The target is the PCYCGC motif-containing (lipo)protein from Chloroflexota, possibly just one domain of it.

Target sequence: MPAEVQAAGARTQEAYRFAVANRAAAEQVPCYCGCVGLGHVSSYDCYVSEAQADGTLVFDFHAVNCTVCVDITQDQMWLLDGGTSPELIRAYMERHYAAFGPPTPLTAGAAGEMPAMSEH

Starting antibody, heavy and light variable domains, each numbered sequentially along its own chain: VH: EVQLQQSGVELVRAGSSVKMSCKASGYTFTSYKVNWVKQRPGQGLEWIGYNLPLNGYTTYNEKFKGKTTLTVDKSSNTAYMQLRSLTSEDSAVYFCARGDDRSPALAFAYWGQGTTLTVSS VL: DIQMTQIPSSLSASLGDRVSISCRASQDISKFLNWYQQKPDGTIKLLIYFANRLQSGVPSRFSGSGSGTDYSLTISNLEQEDIATYFCQQDASDPVTFGGGTKLEIK

Folding the sequences together gives this model.
């Protein structure tokens, strides 16, 4: 962990460890902290700015000083522990965090889960 | 330590208005919703709504729209609830409450001591 | 609005007992269910969130369970300080709503 993350509180460090270990899950959840203006598309982008093909990670330090980012990730962790579906997790995040600002747009993870209604 | 200190007992006449306060300390006031909850004597609890001090975002339980106005003063770390057109139905204890870092924002980990309102005819 | 039905409305038990309080939601709330304790002096404390997660500082003799529409709070090894009224509350949908409460007395 970079020094900036190591200097942060335990909740923030735990959120970084989760995002690193669980990219697919973190990409299914938007962030509401205003980072859409920086080009972020999911909660993952608040923690990792680049995941290189050789497995090297370039960390993003937005979450070090973003209470909303860390709270969203902390909530996702205990929701996943409880078996909550991605759809319900996203509904929860909207209900609880929409007051803070506009969501990052989700990309592939949320929309591609179910084929469902292609026929009559 | 997180504390929510509410204003004192209110005895008011029907038809008037009242404004009660909830002064926050021990945390970053702007970062957490301040929720309000009504409890009539011998009855359950009713959620009124919240204000997010960061940006003034306010939401109400539909039942309490028109009855209540929720505001904040960021300079004094104080949330306010105003009740208008008081009737005996408004006689209750009113709490302010806040979620915790480690639980859902609408699972209320911190509570004020309550403000008792008695509306007389 | 989601209605929360809490049973029993009152309960009398002895020190050391194990008691359970039931809470039923009018629709699936997917474990978005919290439990509160209100002491006789009126102070309110969060006990359990997300059906079964213990709030920090709450004794482990408190536990929650359930899913879907049916939830329960269990208090094992009942102590004198547990004299209180207990409320369930859902936070699955706005407005959040509370059960009617269970008043616990100790013989």
């Amino acid at each position: 962990m970079p020094a900036e993350v190591q200097a942060a509180g335990a909740r923030t460090q735990e959120a970084y460890r989760f995002a690193v270990a669980n990219r697919a899950a973190a990409e299914q959840v938007p962030c509401y902290c205003g980072c859409v203006g920086l080009g972020h598309v999911s909660s993952y982008d608040c923690y990792v700015s680049e995941a290189q093909a050789d497995g090297t990670l370039v960390f993003d330090f937005h979450a070090v000083n973003c209470t909303v980012c860390v709270d969203i990730t902390q909530d996702q962790m205990w929701l996943l522990d409880g078996g909550t579906s991605p759809e319900l997790i996203r509904a929860y995040m909207e209900r609880h965090y929409a007051a803070f600002g506009p969501p990052t747009p989700l990309t592939a993870g949320a929309a591609g889960e179910m084929p469902a209604m292609s026929e009559h | 330590e997180v504390q929510l200190q509410q204003s004192g007992v209110e005895l008011v006449r029907a038809g008037s208005s009242v404004k009660m306060s909830c002064k926050a300390s021990g945390y970053t006031f702007t970062s957490y919703k301040v929720n309000w909850v009504k409890q009539r004597p011998g009855q359950g609890l009713e959620w009124i709504g919240y204000n997010l001090p960061l940006n003034g975002y306010t939401t109400y339980n539909e039942k309490f729209k028109g009855k209540t106005t929720l505001t904040v003063d960021k300079s004094s770390n104080t949330a306010y609830m105003q009740l208008r057109s008081l009737t005996s139905e408004d006689s209750a204890v009113y709490f302010c409450a806040r979620g915790d870092d480690r639980s859902p924002a609408l699972a209320f980990a911190y509570w004020g001591q309550g403000t008792t309102l008695t509306v007389s005819s | 609005d989601i209605q929360m039905t809490q049973i029993p409305s009152s309960l009398s038990a002895s020190l050391g007992d194990r008691v359970s309080i039931s809470c039923r939601a009018s629709q699936d709330i997917s474990k978005f269910l919290n439990w509160y304790q209100q002491k006789p002096d009126g102070t309110i404390k969060l006990l359990i969130y997300f059906a079964n997660r213990l709030q920090s500082g709450v004794p482990s003799r408190f536990s929650g369970s359930g899913s879907g529409t049916d939830y329960s709070l269990t208090i094992s090894n009942l102590e004198q300080e547990d004299i209180a009224t207990y409320f369930c509350q859902q936070d699955a949908s706005d407005p959040v709503t509370f059960g009617g409460g269970t008043k616990l007395e100790i013989k």

Everything below, structures and outcomes alike, comes from a computer model's predictions, and none of it has been tested at the bench.

Swap in light Phe32Trp and the binder is predicted to end up much weaker, so the starting antibody stays the current lead. Phe32 sits in CDR-L1, where its ring packs against target Leu79 and Tyr92. The model can't place the tryptophan reliably, so there are no new contacts to compare. My inference is that the bulkier ring doesn't fit well in a spot that phenylalanine already fills.

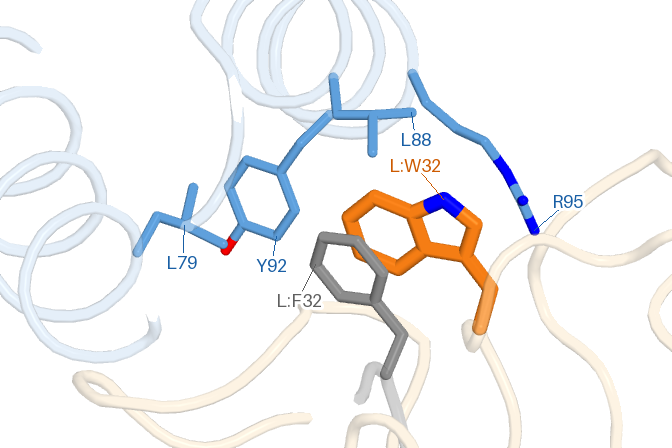
Close-up of light Phe32Trp, with the old side chain in gray, the new one in orange and target residues Leu79, Leu88, Tyr92 and Arg95 in blue. Throughout, dashed lines are the polar contacts of just the one model drawn; the text counts only contacts that most of the models share.

After heavy Arg102Tyr + light Phe50Tyr + light Arg53Tyr + light Asp91Asn, the binder is expected to show a loss in affinity relative to the current lead, and the set is dropped. In CDR-H3, Tyr102 now packs on target Arg11, which Arg102 only grazed. In CDR-L2, Tyr50 keeps target Trp78 and Leu79 but loses Gly82, while Tyr53 keeps Trp78 but gives up the salt bridge Arg53 made with target Asp81. In CDR-L3, Asn91 holds the backbone H-bond to target Arg95 and adds a side-chain one. Light Lys31 also loses its H-bond to the backbone of Gly82. The missing charge pair with Asp81 is a plausible cost, but four mutations moved together and none can be blamed alone.

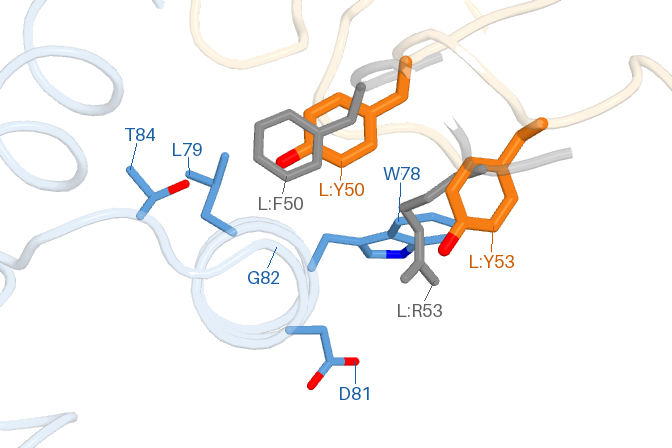
Close-up of light Phe50Tyr and Arg53Tyr, with target residues Trp78, Leu79, Asp81, Gly82 and Thr84.

Looked at heavy Asp101Glu next. Predicted call: does next to nothing to binding, so the lead doesn't change. This CDR-H3 residue packs on target Arg11 and H-bonds to it through its own backbone, and glutamate keeps both contacts. It also no longer sits close to the like-charged target Asp71, and neighboring heavy Ala105 picks up packing on target His96. The likely reason for the flat result is that the mutation preserves the negative charge beside Arg11.

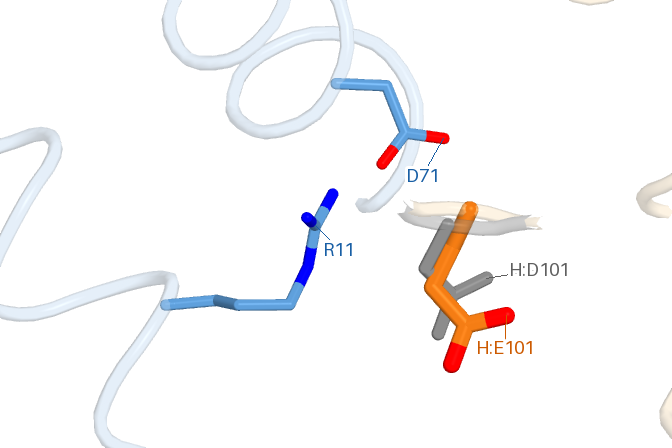
Close-up of heavy Asp101Glu, with target residues Arg11 and Asp71.

Heavy Leu106Phe yields a binder that, compared to the current lead, is predicted to grip the target about as firmly. It isn't carried forward. Leu106, also in CDR-H3, packs on target His96, and so does the phenylalanine. Around it, heavy Tyr50 gains packing on target Ala99, and Ala105 gains both packing on His96 and a backbone H-bond to it. The contacts don't say why those extras bring no predicted benefit. What they do suggest is that either greasy side chain can cover His96.

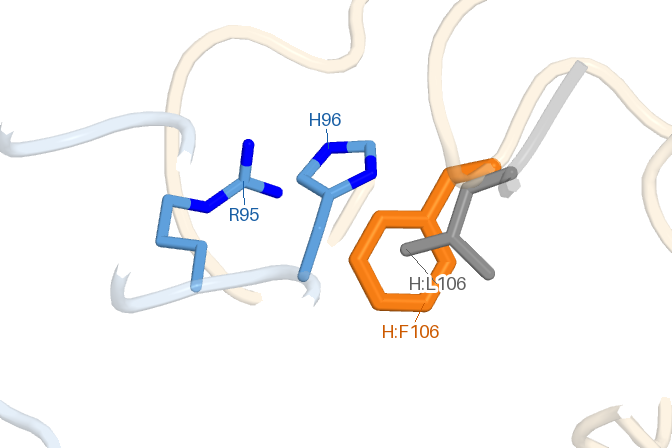
Close-up of heavy Leu106Phe, with target residues Arg95 and His96.

Swap in heavy Ala105Ser and the binder is predicted to end up stronger, which makes this the new current lead. Alanine at this CDR-H3 position makes only slight contact with target Tyr92 and His96. Serine H-bonds to His96 through both its side chain and its backbone, and light Tyr49 now packs on target Trp78 as well. The simplest inference is that a small polar group gives His96 a partner that alanine's methyl can't.

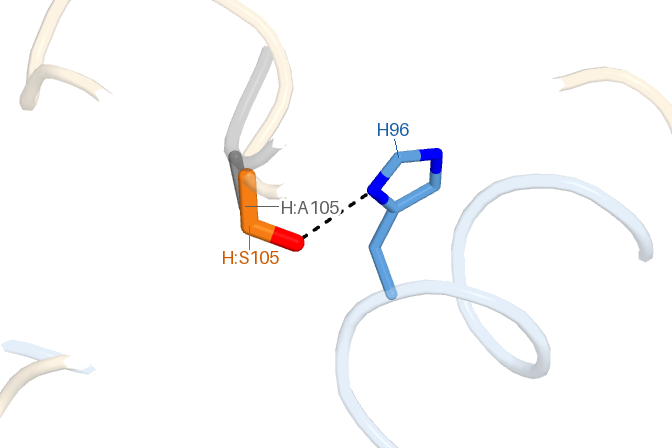
Close-up of heavy Ala105Ser, with target residue His96.

After heavy Arg102Glu + light Tyr49Phe, the binder is expected to show a gain in affinity over the current lead, and the pair is carried forward. Arg102 packs on target Arg11 with two positive charges close together. Glu102 touches Arg11 and Trp78 only lightly, but the clash of charge is gone. Light residue 49, a framework position, packs on Trp78 either way. Relief of that repulsion is the likelier explanation, though the two mutations were never separated.

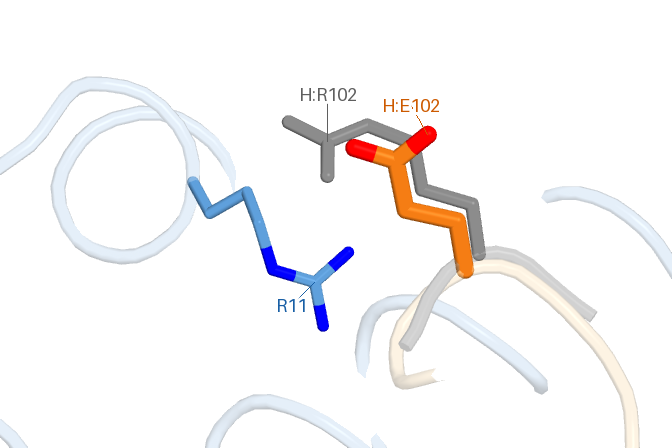
Close-up of heavy Arg102Glu, with target residue Arg11.

Looked at heavy Ser105Arg in this step. Predicted call: reduces binding, so Ser105 stays. On paper the arginine looks busy: it packs on target Asp71, His96 and Tyr97, forms a salt bridge with Asp71 and H-bonds to Tyr97. What disappears is the pair of H-bonds from Ser105 to His96. I'd infer that the new contacts don't repay that loss, and that a long charged side chain suits this spot less well than a small polar one.

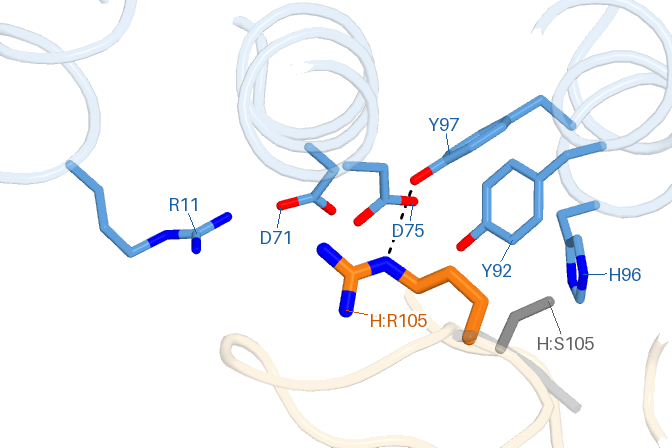
Close-up of heavy Ser105Arg, with target residues Arg11, Asp71, Asp75, Tyr92, His96 and Tyr97.

Light Phe32Ile + light Ala92Asp yields a binder that, compared to the current lead, is predicted to grip the target far less firmly, and it's set aside. Ile32 still packs on target Leu79 and Tyr92, and Asp92, in CDR-L3, gains a backbone H-bond to target Arg95 where alanine made only slight contact. Across the interface, though, heavy Pro104 comes off Tyr92 and heavy Ser105 loses its backbone H-bond to His96. Isoleucine is greasy but not aromatic, which may matter next to Tyr92. With two mutations at once, that remains a guess.

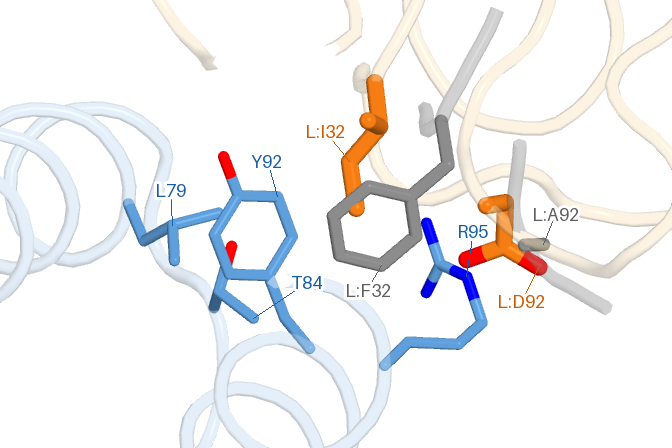
Close-up of light Phe32Ile and Ala92Asp, with target residues Leu79, Thr84, Tyr92 and Arg95.

Swap in heavy Leu52Val + light Arg53Gln + light Ala92Val + light Val96Pro and the binder is predicted to end up much weaker, so the lead stands. In CDR-H2, Leu52 packs on target Ala99 and Phe100, and the shorter valine reaches only Phe100. Gln53 still packs on Trp78 but can't form the salt bridge with Asp81. Val92 makes the same slight contact with Arg95 as alanine did, and light residue 96 has no steady contact before or after. Lost packing and a lost charge pair both fit the drop, but this set can't rank them.

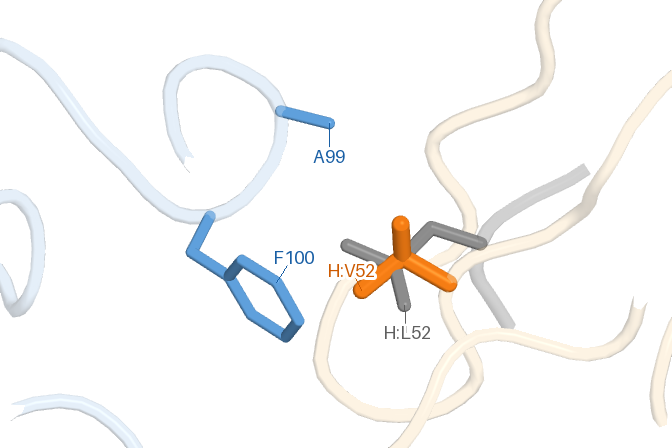
Close-up of heavy Leu52Val, with target residues Ala99 and Phe100.

After heavy Ser103Asp + light Phe49Tyr, the binder is expected to show a large loss in affinity relative to the current lead, and neither mutation is kept. Residue 103, in CDR-H3, has no steady target contact as serine or as aspartate, and light residue 49 packs on Trp78 in both forms. The damage shows up nearby: heavy Asp101 loses its backbone H-bond to Arg11, and Ser105 loses its backbone H-bond to His96. One possible reason is that Asp103 adds a third negative charge to a loop that already carries Asp101 and Glu102.

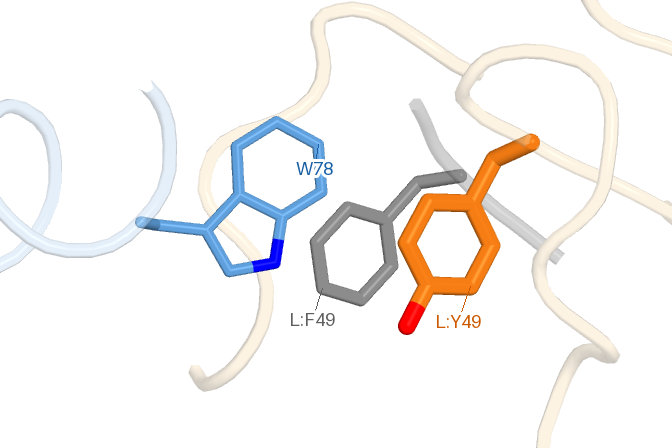
Close-up of light Phe49Tyr, with target residue Trp78.

Looked at light Asp91Glu + light Ala92Ser here. Predicted call: about level with the current lead, which stays as it is. Both positions are in CDR-L3. Glu91 keeps the backbone H-bond to Arg95 and adds an H-bond to His96, while Ser92 gains a backbone H-bond to Arg95. Glutamate carries the same charge as aspartate, which probably explains why so little changes, although the added H-bonds earn nothing visible in the prediction.

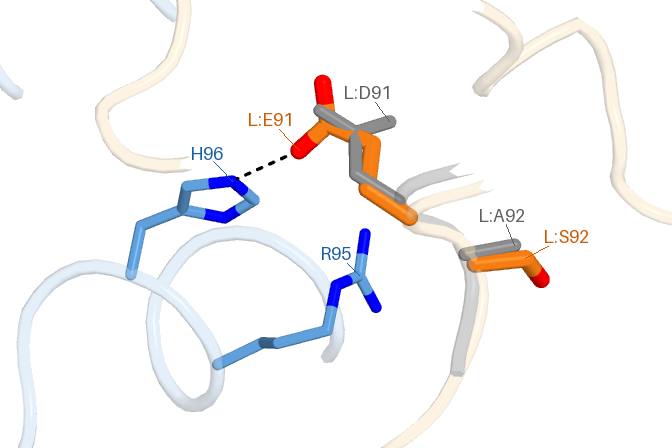
Close-up of light Asp91Glu and Ala92Ser, with target residues Arg95 and His96.

Heavy Lys33Pro + heavy Tyr57Lys yields a binder that, compared to the current lead, is predicted to hold the target far less firmly, so both are dropped. Lys33, in CDR-H1, uses its side chain to H-bond to the backbone of His96. Proline has no polar side chain to do that and merely brushes Phe100. In CDR-H2, Lys57 still packs on Ala99, as Tyr57 did. The lost H-bond at 33 is the clearer suspect, but the two mutations weren't tried apart.

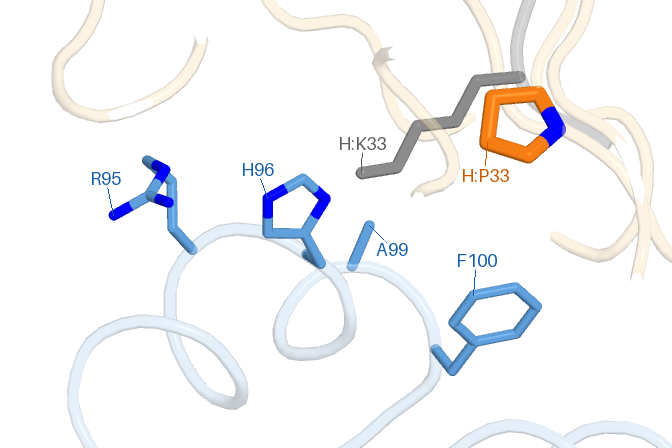
Close-up of heavy Lys33Pro, with target residues Arg95, His96, Ala99 and Phe100.

Swap in heavy Tyr50Asp + heavy Ala107Arg + light Phe49Tyr + light Ala92Ser and the binder is predicted to end up stronger, so all four go into the new current lead. Taken one by one, they don't look promising. Asp50, in CDR-H2, loses Tyr50's packing on Ala99, and Arg107, in CDR-H3, lands near the like-charged Arg95. Tyr49 still packs on Trp78, and Ser92 still makes only slight contact with Arg95. The gains are in the rest of CDR-H3: Glu102 makes a backbone H-bond to Arg11, Ser103 H-bonds to Trp78, and Pro104 moves from Trp78 to Asp71. In exchange, Asp101 loses its backbone H-bond to Arg11. The contacts don't clearly explain the improvement, and no single mutation can claim it.

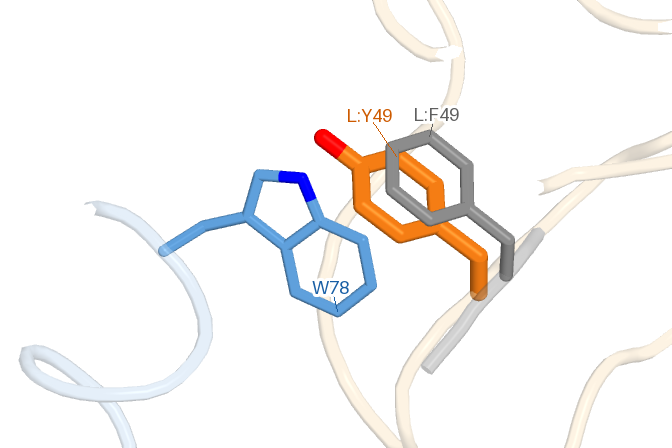
Close-up of light Phe49Tyr, with target residue Trp78.

After light Phe50Leu + light Asp91Tyr + light Ser93Lys + light Val96Tyr, the binder is expected to show a large loss in affinity relative to the current lead, and the set is rejected. Phe50 packs on Trp78, Leu79 and Gly82. Asp91 forms a salt bridge with Arg95 and H-bonds to His96, while Ser93 and Val96 only skim Arg95. None of the four replacements is placed reliably, so the new contacts can't be read. Charge offers one inference: the set removes a negative partner from Arg95 and brings in a positive lysine nearby.

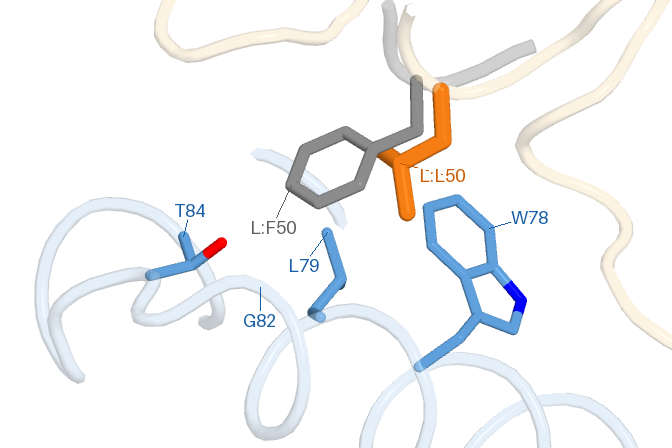
Close-up of light Phe50Leu, with the variant laid onto the earlier design's pose and target residues Trp78, Leu79, Gly82 and Thr84.

The best design overall is therefore the one carrying heavy Tyr50Asp, Arg102Glu, Ala105Ser and Ala107Arg plus light Ala92Ser, with light residue 49 back to its original tyrosine. It is predicted to bind far better than the starting antibody.

Best design, heavy and light variable domains: VH: EVQLQQSGVELVRAGSSVKMSCKASGYTFTSYKVNWVKQRPGQGLEWIGDNLPLNGYTTYNEKFKGKTTLTVDKSSNTAYMQLRSLTSEDSAVYFCARGDDESPSLRFAYWGQGTTLTVSS VL: DIQMTQIPSSLSASLGDRVSISCRASQDISKFLNWYQQKPDGTIKLLIYFANRLQSGVPSRFSGSGSGTDYSLTISNLEQEDIATYFCQQDSSDPVTFGGGTKLEIK

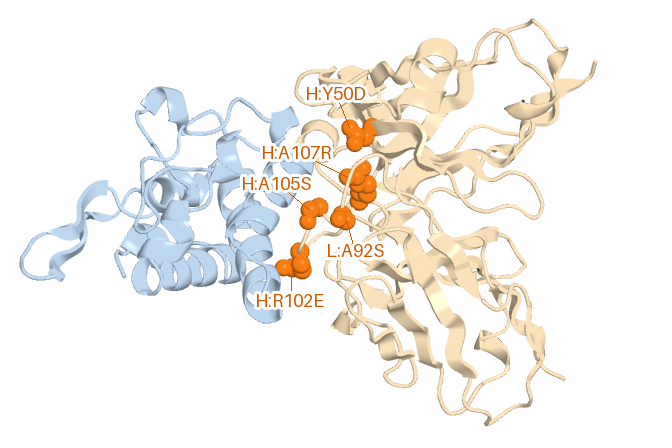
The whole final complex, with the target in pale blue, the binder in pale orange, and the side chains that differ from the start as orange spheres.

So what does this target want from a binder? On the light chain, the predictions favor phenylalanine at 32 and 50, covering target Leu79, Tyr92 and Trp78; every replacement tried there came out weaker, though only Phe32Trp was tested alone. They also favor Arg53, paired with Asp81, and an acid at 91 facing Arg95, with aspartate and glutamate looking interchangeable. At 49, tyrosine and phenylalanine both cover Trp78, with no clear preference.

On the heavy chain, the best-supported choice is serine at 105: alanine and arginine were each compared with it directly, and both are predicted to be weaker. An acid at 102 suits Arg11, where arginine brings repulsion; in the final model Glu102 forms a salt bridge with it. Position 101 accepts either acid, and 106 accepts leucine or phenylalanine. Keeping Lys33 for the His96 backbone and Leu52 for Ala99 and Phe100 is also favored, but that evidence comes from combined mutations.

The things to avoid are positive charge next to Arg11, a bulky charged side chain at 105, and, more tentatively, extra negative charge at 103 or the loss of the partners to Asp81 and Arg95. A longer list of contacts isn't a safe guide by itself: Ser105Arg gained several and is still predicted to bind less well.